# Fitting an antibody to a charged patch on a Pseudomonas lipoprotein

This site on a Pseudomonas lipoprotein posed a mixed chemical problem: greasy side chains sat among lysines, carboxylates and histidines. An antibody Fv had to cover the former without stripping water from the latter and leaving them unpaired.

Target sequence: MLKNIVAVIAFACAPAWAAKTPEPFTGIDYSGRYECNGKDSHIGAFKGVVDMQLNAKQSTGKYGAYSFILTLEDKSRYDGFAAATSDILAVYFAHTDPALKDYGIGVAQLVPTPEGKASFIKYYYGPEYEGGGHGMEHCVRS

Starting Fv: VH: QVQLVQSGAEVKKPGASVKVSCKASGYKSTKDVAHWVRQAPGQGLEWMGYIIIHKGITKYNEKFKGKATMTSDTSASTAYMELSSLRSDDTAVYYCARILPESLSAFGYWGQGTTVTVSS VL: DIVMTQSPSTLSASVGDRVTITCKASQSVGLALAWYQQKPGKAPKLLISDANTLQSGVPSRFSGSGSGTEFTLTISSLQPDDFATYFCQQYVESPPTFGQGTKLEIK

Here is the predicted structure of the unmutated complex.
């Protein structure tokens, strides 16, 4: 009685999700310094500067990850992060003094100026500061 | 209904100081921002600055730095503005105001105004 | 600072007239412009924001138009309650600045 011996060579195929290598970033690099004019539901008109820097290690394909720092004329500083795809930017920001509870999120549309400079128009929402607030911000890369 | 109630009229001599108050009533925001606006007789309106009431954080129009000092009492929902070294050209009505949130910058709420008269 | 200049300084008109008040900015303010009404001894009242957005409770005979550097407040048919001083205000940047006012008087 001959037993069929089948030698099973188990190739340890890496799981599909484990074999996947993140794509390098191929999107538009929105890094730079932006001059900003904003309007806030509590304080009204304000000016500031946004510094954005691509985090290449956290960016993949069309998706960019950025640091985001807003500095106002009075030197108040908001630290945060942004994520972008194509012409949409999502932002988190927080005042460096957490006791103010001045933090929020924003959504922006990235649009070139007529001169070809990168710019964005951002709506932002701060859920706690002064009982909640919102604003609009127009930033143009210098 | 939101109302901003200011302190009464003041008559002062040159060199004195005056402190105007603005209390919110029916409006639950000791956590809001009070703006101050002046109107000299027969003149337009000038923005003087703001105070974040519960934090005491201020921003002044450069024109009024050194003249105006803004303070607050969070427990009383009250903003204050003190004018120092009064001169005759400080004679004006002084308003407190708050931004209408949906406009983002227009003043939707105003106190009744406080007349300050500086005369010798 | 952005200078806001109104014209005319004084306007005489009769009940039922159509009137316009002009506000000119020294540089572009986009649509960031408000109009206020002020009666003697009273605080200003916000009528219009964002150049043309009528505030709740303001009669529809009031309208605003313009963008950039030139703006107009129009009252289509004057009522007795409309005789007052009118101010424009820019809020594109700090400090916000106001026009000098236009006094609308009974003819």
């Amino acid at each position: 009685m001959l037993k069929n011996i089948v030698a099973v060579i188990a190739f340890a195929c890496a799981p599909a999700w484990a074999a996947k290598t993140p794509e390098p970033f191929t999107g538009i690099d929105y890094s730079g310094r932006y001059e900003c004019n904003g309007k806030d539901s509590h304080i009204g008109a304000f000016k500031g500067v946004v510094d954005m820097q691509l985090n290449a290690k956290q960016s993949t394909g069309k998706y960019g990850a950025y640091s985001f720092i807003l500095t106002l004329e009075d030197k108040s500083r908001y630290d945060g992060f942004a994520a972008a795809t194509s012409d949409i930017l999502a932002v988190y920001f927080a005042h460096t003094d957490p006791a103010l509870k001045d933090y929020g999120i924003g959504v922006a549309q990235l649009v070139p100026t007529p001169e070809g400079k990168a710019s964005f128009i951002k709506y932002y929402y701060g859920p706690e500061y002064e009982g909640g607030g919102h604003g609009m911000e127009h930033c143009v890369r210098s | 209904q939101v109302q901003l109630v200011q302190s009464g009229a003041e008559v002062k001599k040159p060199g004195a100081s005056v402190k105007v108050s603005c209390k919110a009533s029916g409006y639950k925001s000791t956590k809001d921002v009070a703006h101050w606006v002046r109107q000299a007789p027969g003149q337009g309106l000038e923005w003087m600055g703001y105070i974040i009431i519960h934090k005491g954080i201020t921003k002044y129009n450069e024109k009024f730095k050194g003249k105006a000092t803004m303070t607050s009492d969070t427990s009383a929902s009250t903003a204050y503005m003190e004018l120092s070294s009064l001169r005759s050209d400080d004679t004006a009505v002084y308003y407190c105001a708050r931004i209408l949130p949906e406009s983002l910058s227009a003043f939707g709420y105003w106190g009744q105004g406080t007349t300050v008269t500086v005369s010798s | 600072d952005i200078v806001m200049t109104q014209s005319p300084s004084t306007l005489s008109a009769s009940v039922g007239d159509r009137v316009t008040i002009t506000c000119k900015a020294s540089q572009s303010v986009g649509l960031a412009l408000a109009w206020y009404q002020q009666k003697p001894g009273k605080a200003p009242k916000l009528l219009i924001s964002d150049a043309n957005t009528l505030q709740s409770g303001v009669p529809s005979r009031f309208s605003g138009s313009g963008s950039g550097t030139e703006f107009t407040l129009t009252i289509s048919s004057l009522q007795p309650d409309d005789f007052a001083t009118y101010f424009c205000q820019q809020y594109v940047e700090s400090p916000p600045t106001f026009g000098q006012g236009t006094k609308l008087e009974i003819k």

Nobody measured binding here; every structure and outcome was computed. Numbering runs sequentially along each chain. Antibody residues are marked heavy or light, and each step was compared with the incumbent, the best design up to that point.

## The heavy loops and the surface around target K39

Step 1 changed heavy K to R at position 31 and heavy L to F at position 104. With these edits, the binder was predicted to bind far less avidly. Heavy K31 in CDR-H1 had only grazed target E130, whereas heavy L104 in CDR-H3 had nestled against target K39, D40, S41, H134, G135 and M136. The variant could not be placed reliably. A rigid ring may have fitted that surface poorly, though neither edit was tested alone.

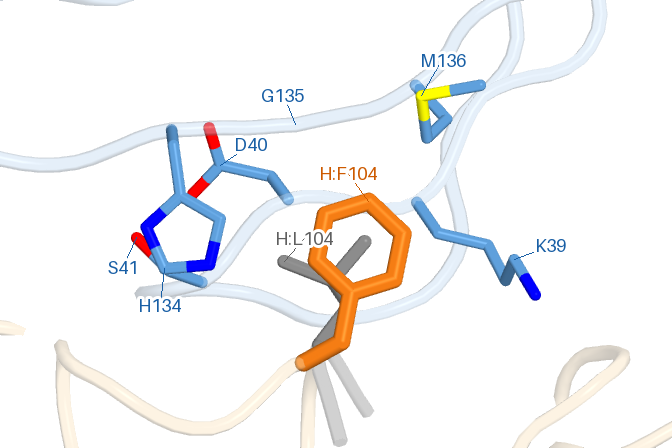
Heavy L to F at position 104 (old side chain gray, new orange) beside target K39, D40, S41, H134, G135 and M136 (blue). Only one of the repeated predictions is pictured each time, with dashes for its possible hydrogen bonds; the description keeps to bonds found in a majority of the models.

Step 2 combined heavy K to G at position 28, heavy I to M at position 52 and light V to E at position 92. The variant likely ranked above the incumbent, and all three edits were kept. In CDR-L3, light V92 had brushed target A45, while the glutamate formed a salt bridge with target K39. Heavy 52 in CDR-H2 exchanged packing against target E130 for glancing contact with target I43 and Y129, and heavy 28 made no lasting contact either way. The charge pair was the most plausible contributor, but was not isolated.

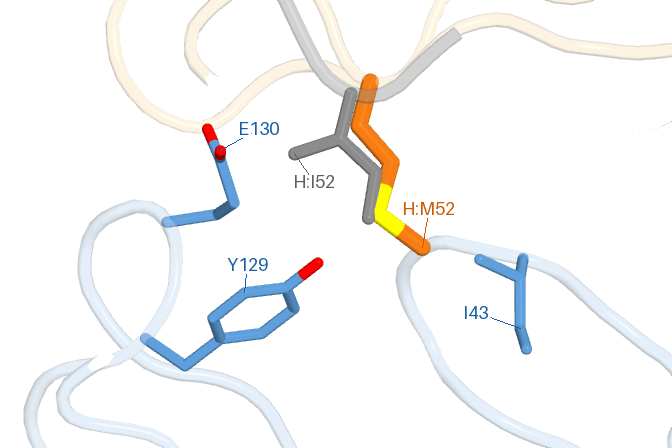
Heavy I to M at position 52, with target I43, Y129 and E130.

Step 3 changed heavy I to Y at position 99, heavy L to Q at position 104 and light Y to V at position 91. The computed verdict was greatly reduced binding. Heavy I99 had rested on target I43, light Y91 on target K39, and heavy L104 across its broad patch. No trustworthy pose emerged, perhaps because three packing side chains changed size or polarity at once.

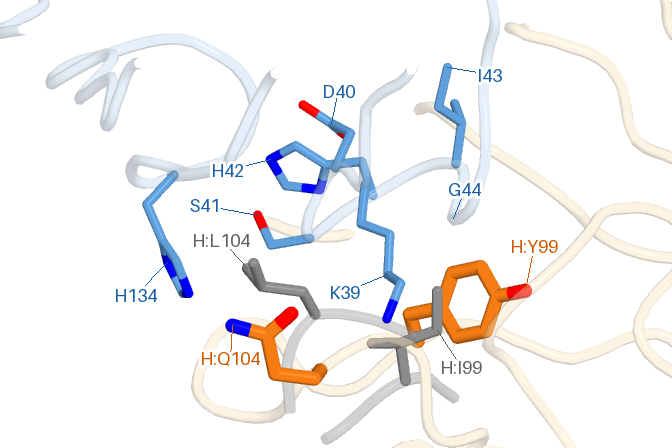
Heavy L to Q at position 104 and I to Y at position 99, with target K39 through G44 and H134.

Step 4 changed heavy Y to H at position 50 and heavy L to Y at position 104. The takeaway was that predicted binding deteriorated. Heavy 50 in CDR-H2 still leaned on target I43, and the tyrosine at heavy 104 kept all the leucine's neighbours, so the contacts did not explain the loss.

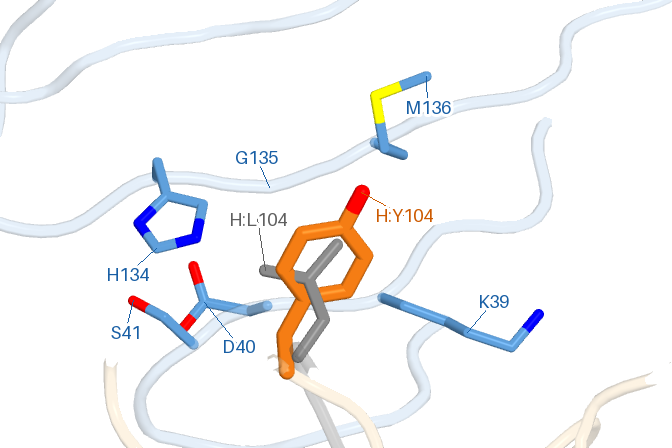
Heavy L to Y at position 104, with target K39 through S41 and H134 through M136.

Step 5 changed heavy K to F at position 59 and heavy P to L at position 101. Checked in silico, this looked like a downgrade. Heavy 59 went from skimming target A45 and E73 to packing against target E73 and D74. New hydrogen bonds linked heavy Y50 to target D74 and heavy S105 to the target A45 backbone. However, heavy 101 traded its backbone hydrogen bond with target H134 for contact with target S41, and heavy I99 left target I43. Proline may have held CDR-H3 in a useful shape.

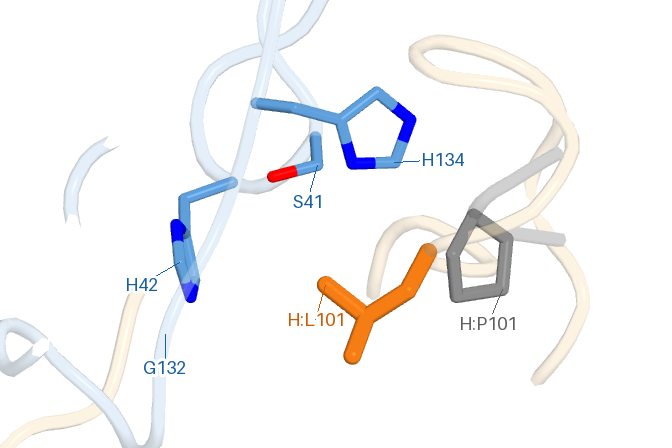
Heavy P to L at position 101, with target S41, H42, G132 and H134.

## CDR-L3 and CDR-H3 along the target I43 loop

Step 6 changed only light Y to W at position 91. The binder was expected to bind more avidly, and became the incumbent. The tyrosine had lain against target K39; the tryptophan covered target I43, G44 and A45. Heavy I99 also reached target H42, and light S94 hydrogen bonded to the target A45 backbone. The broader ring probably suited the surface left open by the target's glycine.

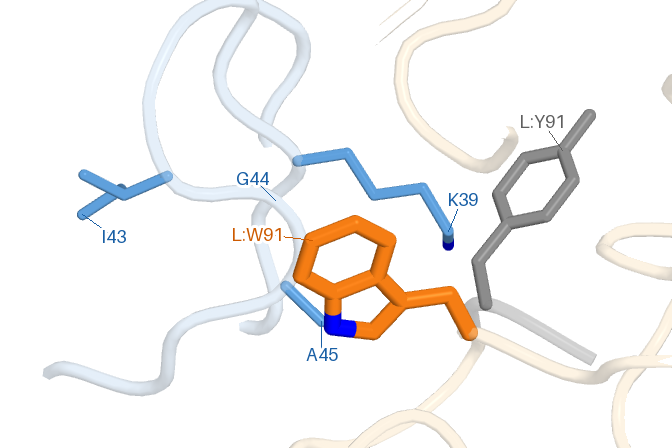
Light Y to W at position 91, with target K39, I43, G44 and A45.

Step 7 changed heavy S to R at position 105, and the variant likely ranked below the incumbent. The serine had scarcely met target K39. Arginine pressed against that lysine, bringing two positive charges together, and the light E92 salt bridge disappeared. Repulsion seemed to outweigh the added contact between heavy L104 and target D40.

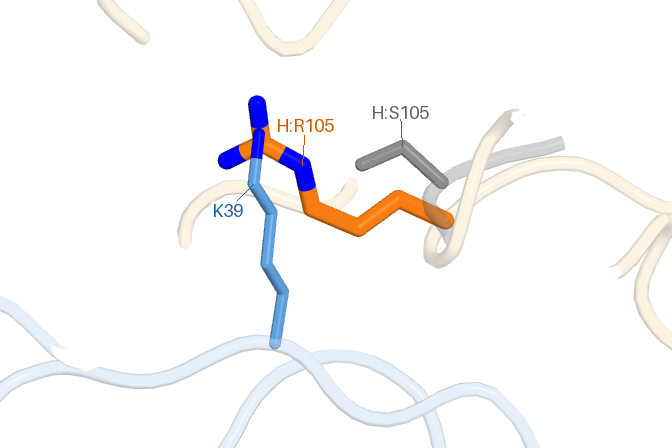
Heavy S to R at position 105, with target K39.

Step 8 changed heavy I to T at position 99. The modelled verdict was reduced binding. Isoleucine had spanned target S41, H42 and I43. Threonine kept target H42 and hydrogen bonded to the target S41 backbone, but gave up target I43, while heavy P101 lost its bond to target H134. Heavy S29 and D32 gained hydrogen bonds, although the latter also approached the like-charged target E130. New polar contacts apparently did not repay the lost hydrophobic fit.

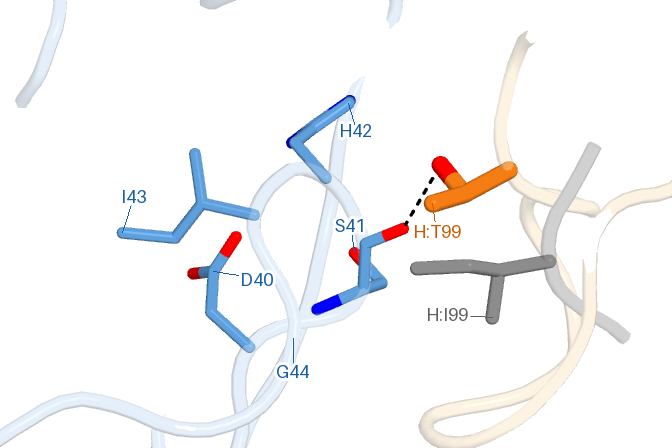
Heavy I to T at position 99, with target D40 through G44.

## CDR-H1 and CDR-L1

Step 9 changed heavy D to Y at position 32 and light A to S at position 32. The takeaway was improved predicted binding, and both edits were carried forward. Heavy 32 gave up a hydrogen bond to target H42 and only brushed target H42 and E130. Light 32 turned a faint contact with target K39 into a hydrogen bond. Heavy K55 gained a salt bridge with target E130 and a hydrogen bond to the target L100 backbone. Removing an acid near target E130 may have helped, as may the lysine's new partner.

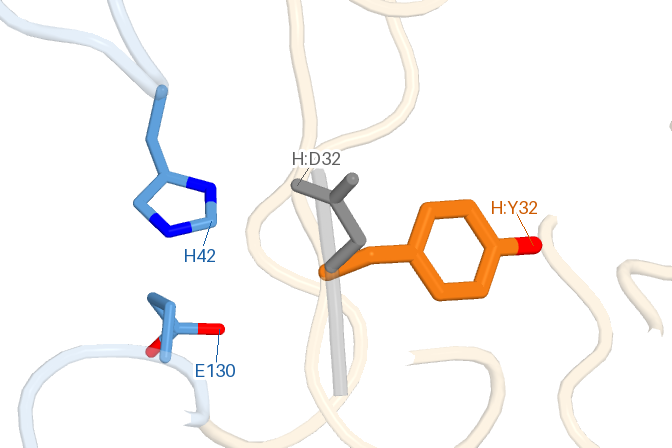
Heavy D to Y at position 32, with target H42 and E130.

## Where heavy and light meet over target I43 and G44

Step 10 changed heavy Y to F at position 50, heavy S to D at position 105 and light W to R at position 91. In silico, it looked like a major downgrade. The original residues had contacted target I43, K39 and the I43 to A45 stretch, respectively, and the variant had no dependable pose. Replacing an aromatic face with a positive charge near target K39 was one possible cause.

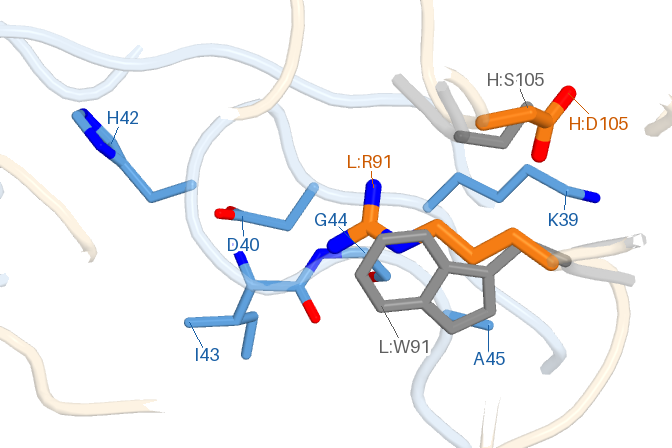
Light W to R at position 91 and heavy S to D at position 105, laid onto the earlier design's pose, with target K39, D40 and H42 through A45.

Step 11 changed heavy M to I at position 52 and light W to Y at position 91. With these reversions, the binder was predicted to bind less avidly. Heavy 52 kept target E130 but lost target Y129. Light 91 retreated from target I43, G44 and A45 to K39, and the heavy I99 and light S94 contacts from step 6 vanished. This agreed with that step, although the methionine's share remained unknown.

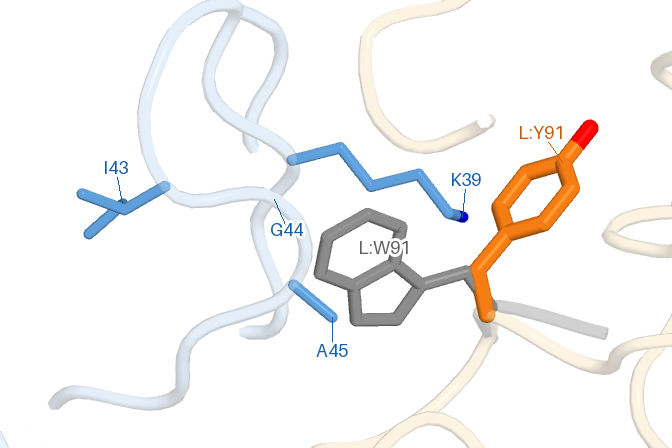
Light W to Y at position 91, with target K39, I43, G44 and A45.

Step 12 changed heavy Y to Q at position 50 and heavy L to Y at position 104. The variant likely ranked far below the incumbent. Heavy Y104 kept the leucine's contacts, added target D40 and hydrogen bonded to target H134. Heavy 50 still touched target I43, but heavy V33 and H35 no longer did, and the heavy K55 salt bridge broke. The local gains seemed to come with poorer seating elsewhere.

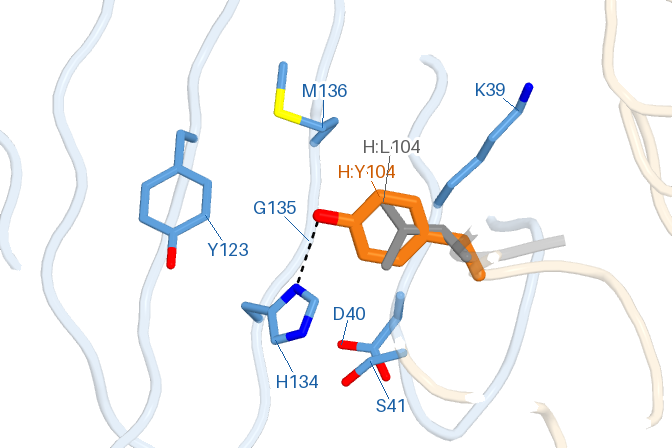
Heavy L to Y at position 104, with target K39 through S41, Y123 and H134 through M136.

Step 13 changed heavy S to G at position 105 and light W to Y at position 91. The computed verdict was improved binding, and both edits were kept. Heavy 105 went from resting on target K39 to grazing G44, while light 91 exchanged its loop packing for faint contact with target K39 and A45. Heavy L104 gained target D40, but heavy I99 lost target S41 and H42, and light S32 lost its hydrogen bond. These contacts did not explain the gain. Since tyrosine had previously trailed tryptophan, glycine may have provided room or flexibility that changed the balance.

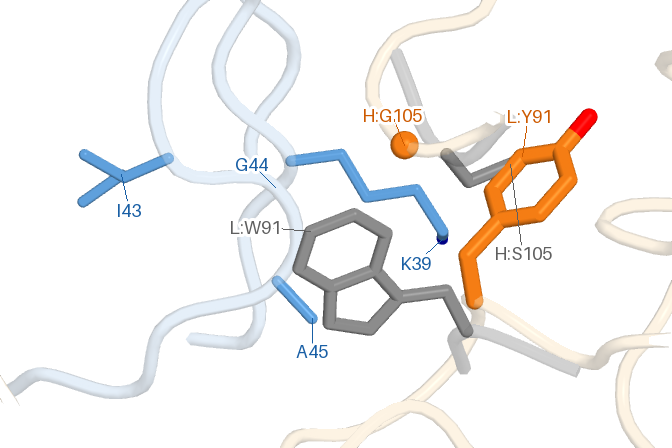
Light W to Y at position 91 and heavy S to G at position 105, with target K39, I43, G44 and A45.

Step 14 changed heavy E to D at position 102 and heavy G to A at position 105. Checked in silico, the pair looked like a steep downgrade. The shorter acid lost a marginal contact with target H134, and alanine pressed on target G44, which glycine had only skimmed. Light Y91 settled against target K39, while heavy K31 left target G131. A methyl group may have shifted the loop, but the contacts hardly accounted for so large a drop.

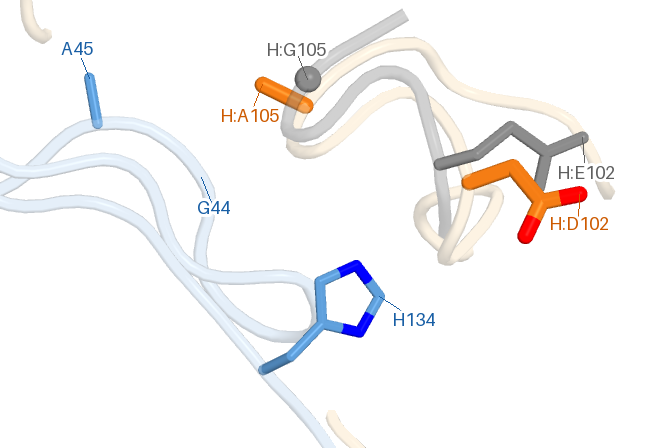
Heavy G to A at position 105 and E to D at position 102, with target G44, A45 and H134.

## The whole interface

The best design came from step 13 and was predicted to bind far better than the start. It carried heavy G28, Y32, M52 and G105, plus light S32 and E92.

Its sequence: VH: QVQLVQSGAEVKKPGASVKVSCKASGYGSTKYVAHWVRQAPGQGLEWMGYIMIHKGITKYNEKFKGKATMTSDTSASTAYMELSSLRSDDTAVYYCARILPESLGAFGYWGQGTTVTVSS VL: DIVMTQSPSTLSASVGDRVTITCKASQSVGLSLAWYQQKPGKAPKLLISDANTLQSGVPSRFSGSGSGTEFTLTISSLQPDDFATYFCQQYEESPPTFGQGTKLEIK

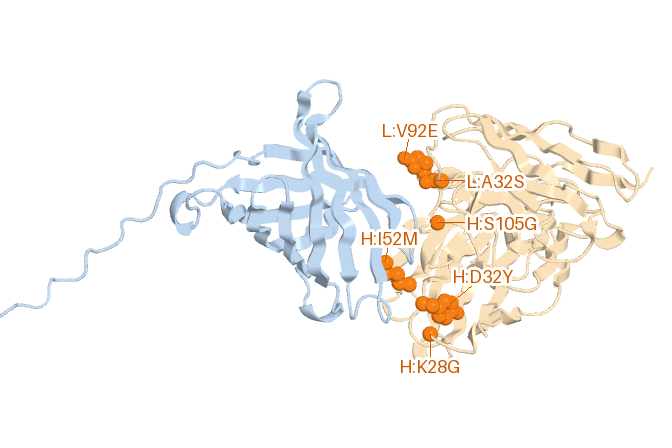
The final complex, with the target pale blue, the binder pale orange and side chains differing from the start as orange spheres.

The predictions favored a hydrophobic collar around target I43, built from heavy V33, Y50 and I99, with heavy H35 bonding to the target H42 backbone. In CDR-H3 they favored proline at heavy 101, leucine at heavy 104 and, alongside light Y91, glycine at heavy 105. Light 91 did best as an aromatic, with tryptophan preferred while heavy 105 was serine. Around this core, the best model paired light E92 with target K39 and heavy K55 with target E130, and laid heavy M52 against target Y129 and E130.

The predictions disfavored a positive charge beside target K39 and a small polar residue at heavy 99. Every variant replacing heavy Y50 or L104 also fared worse, though always with other edits present. Extra hydrogen bonds generally did not pay when packing around target I43 was lost with them.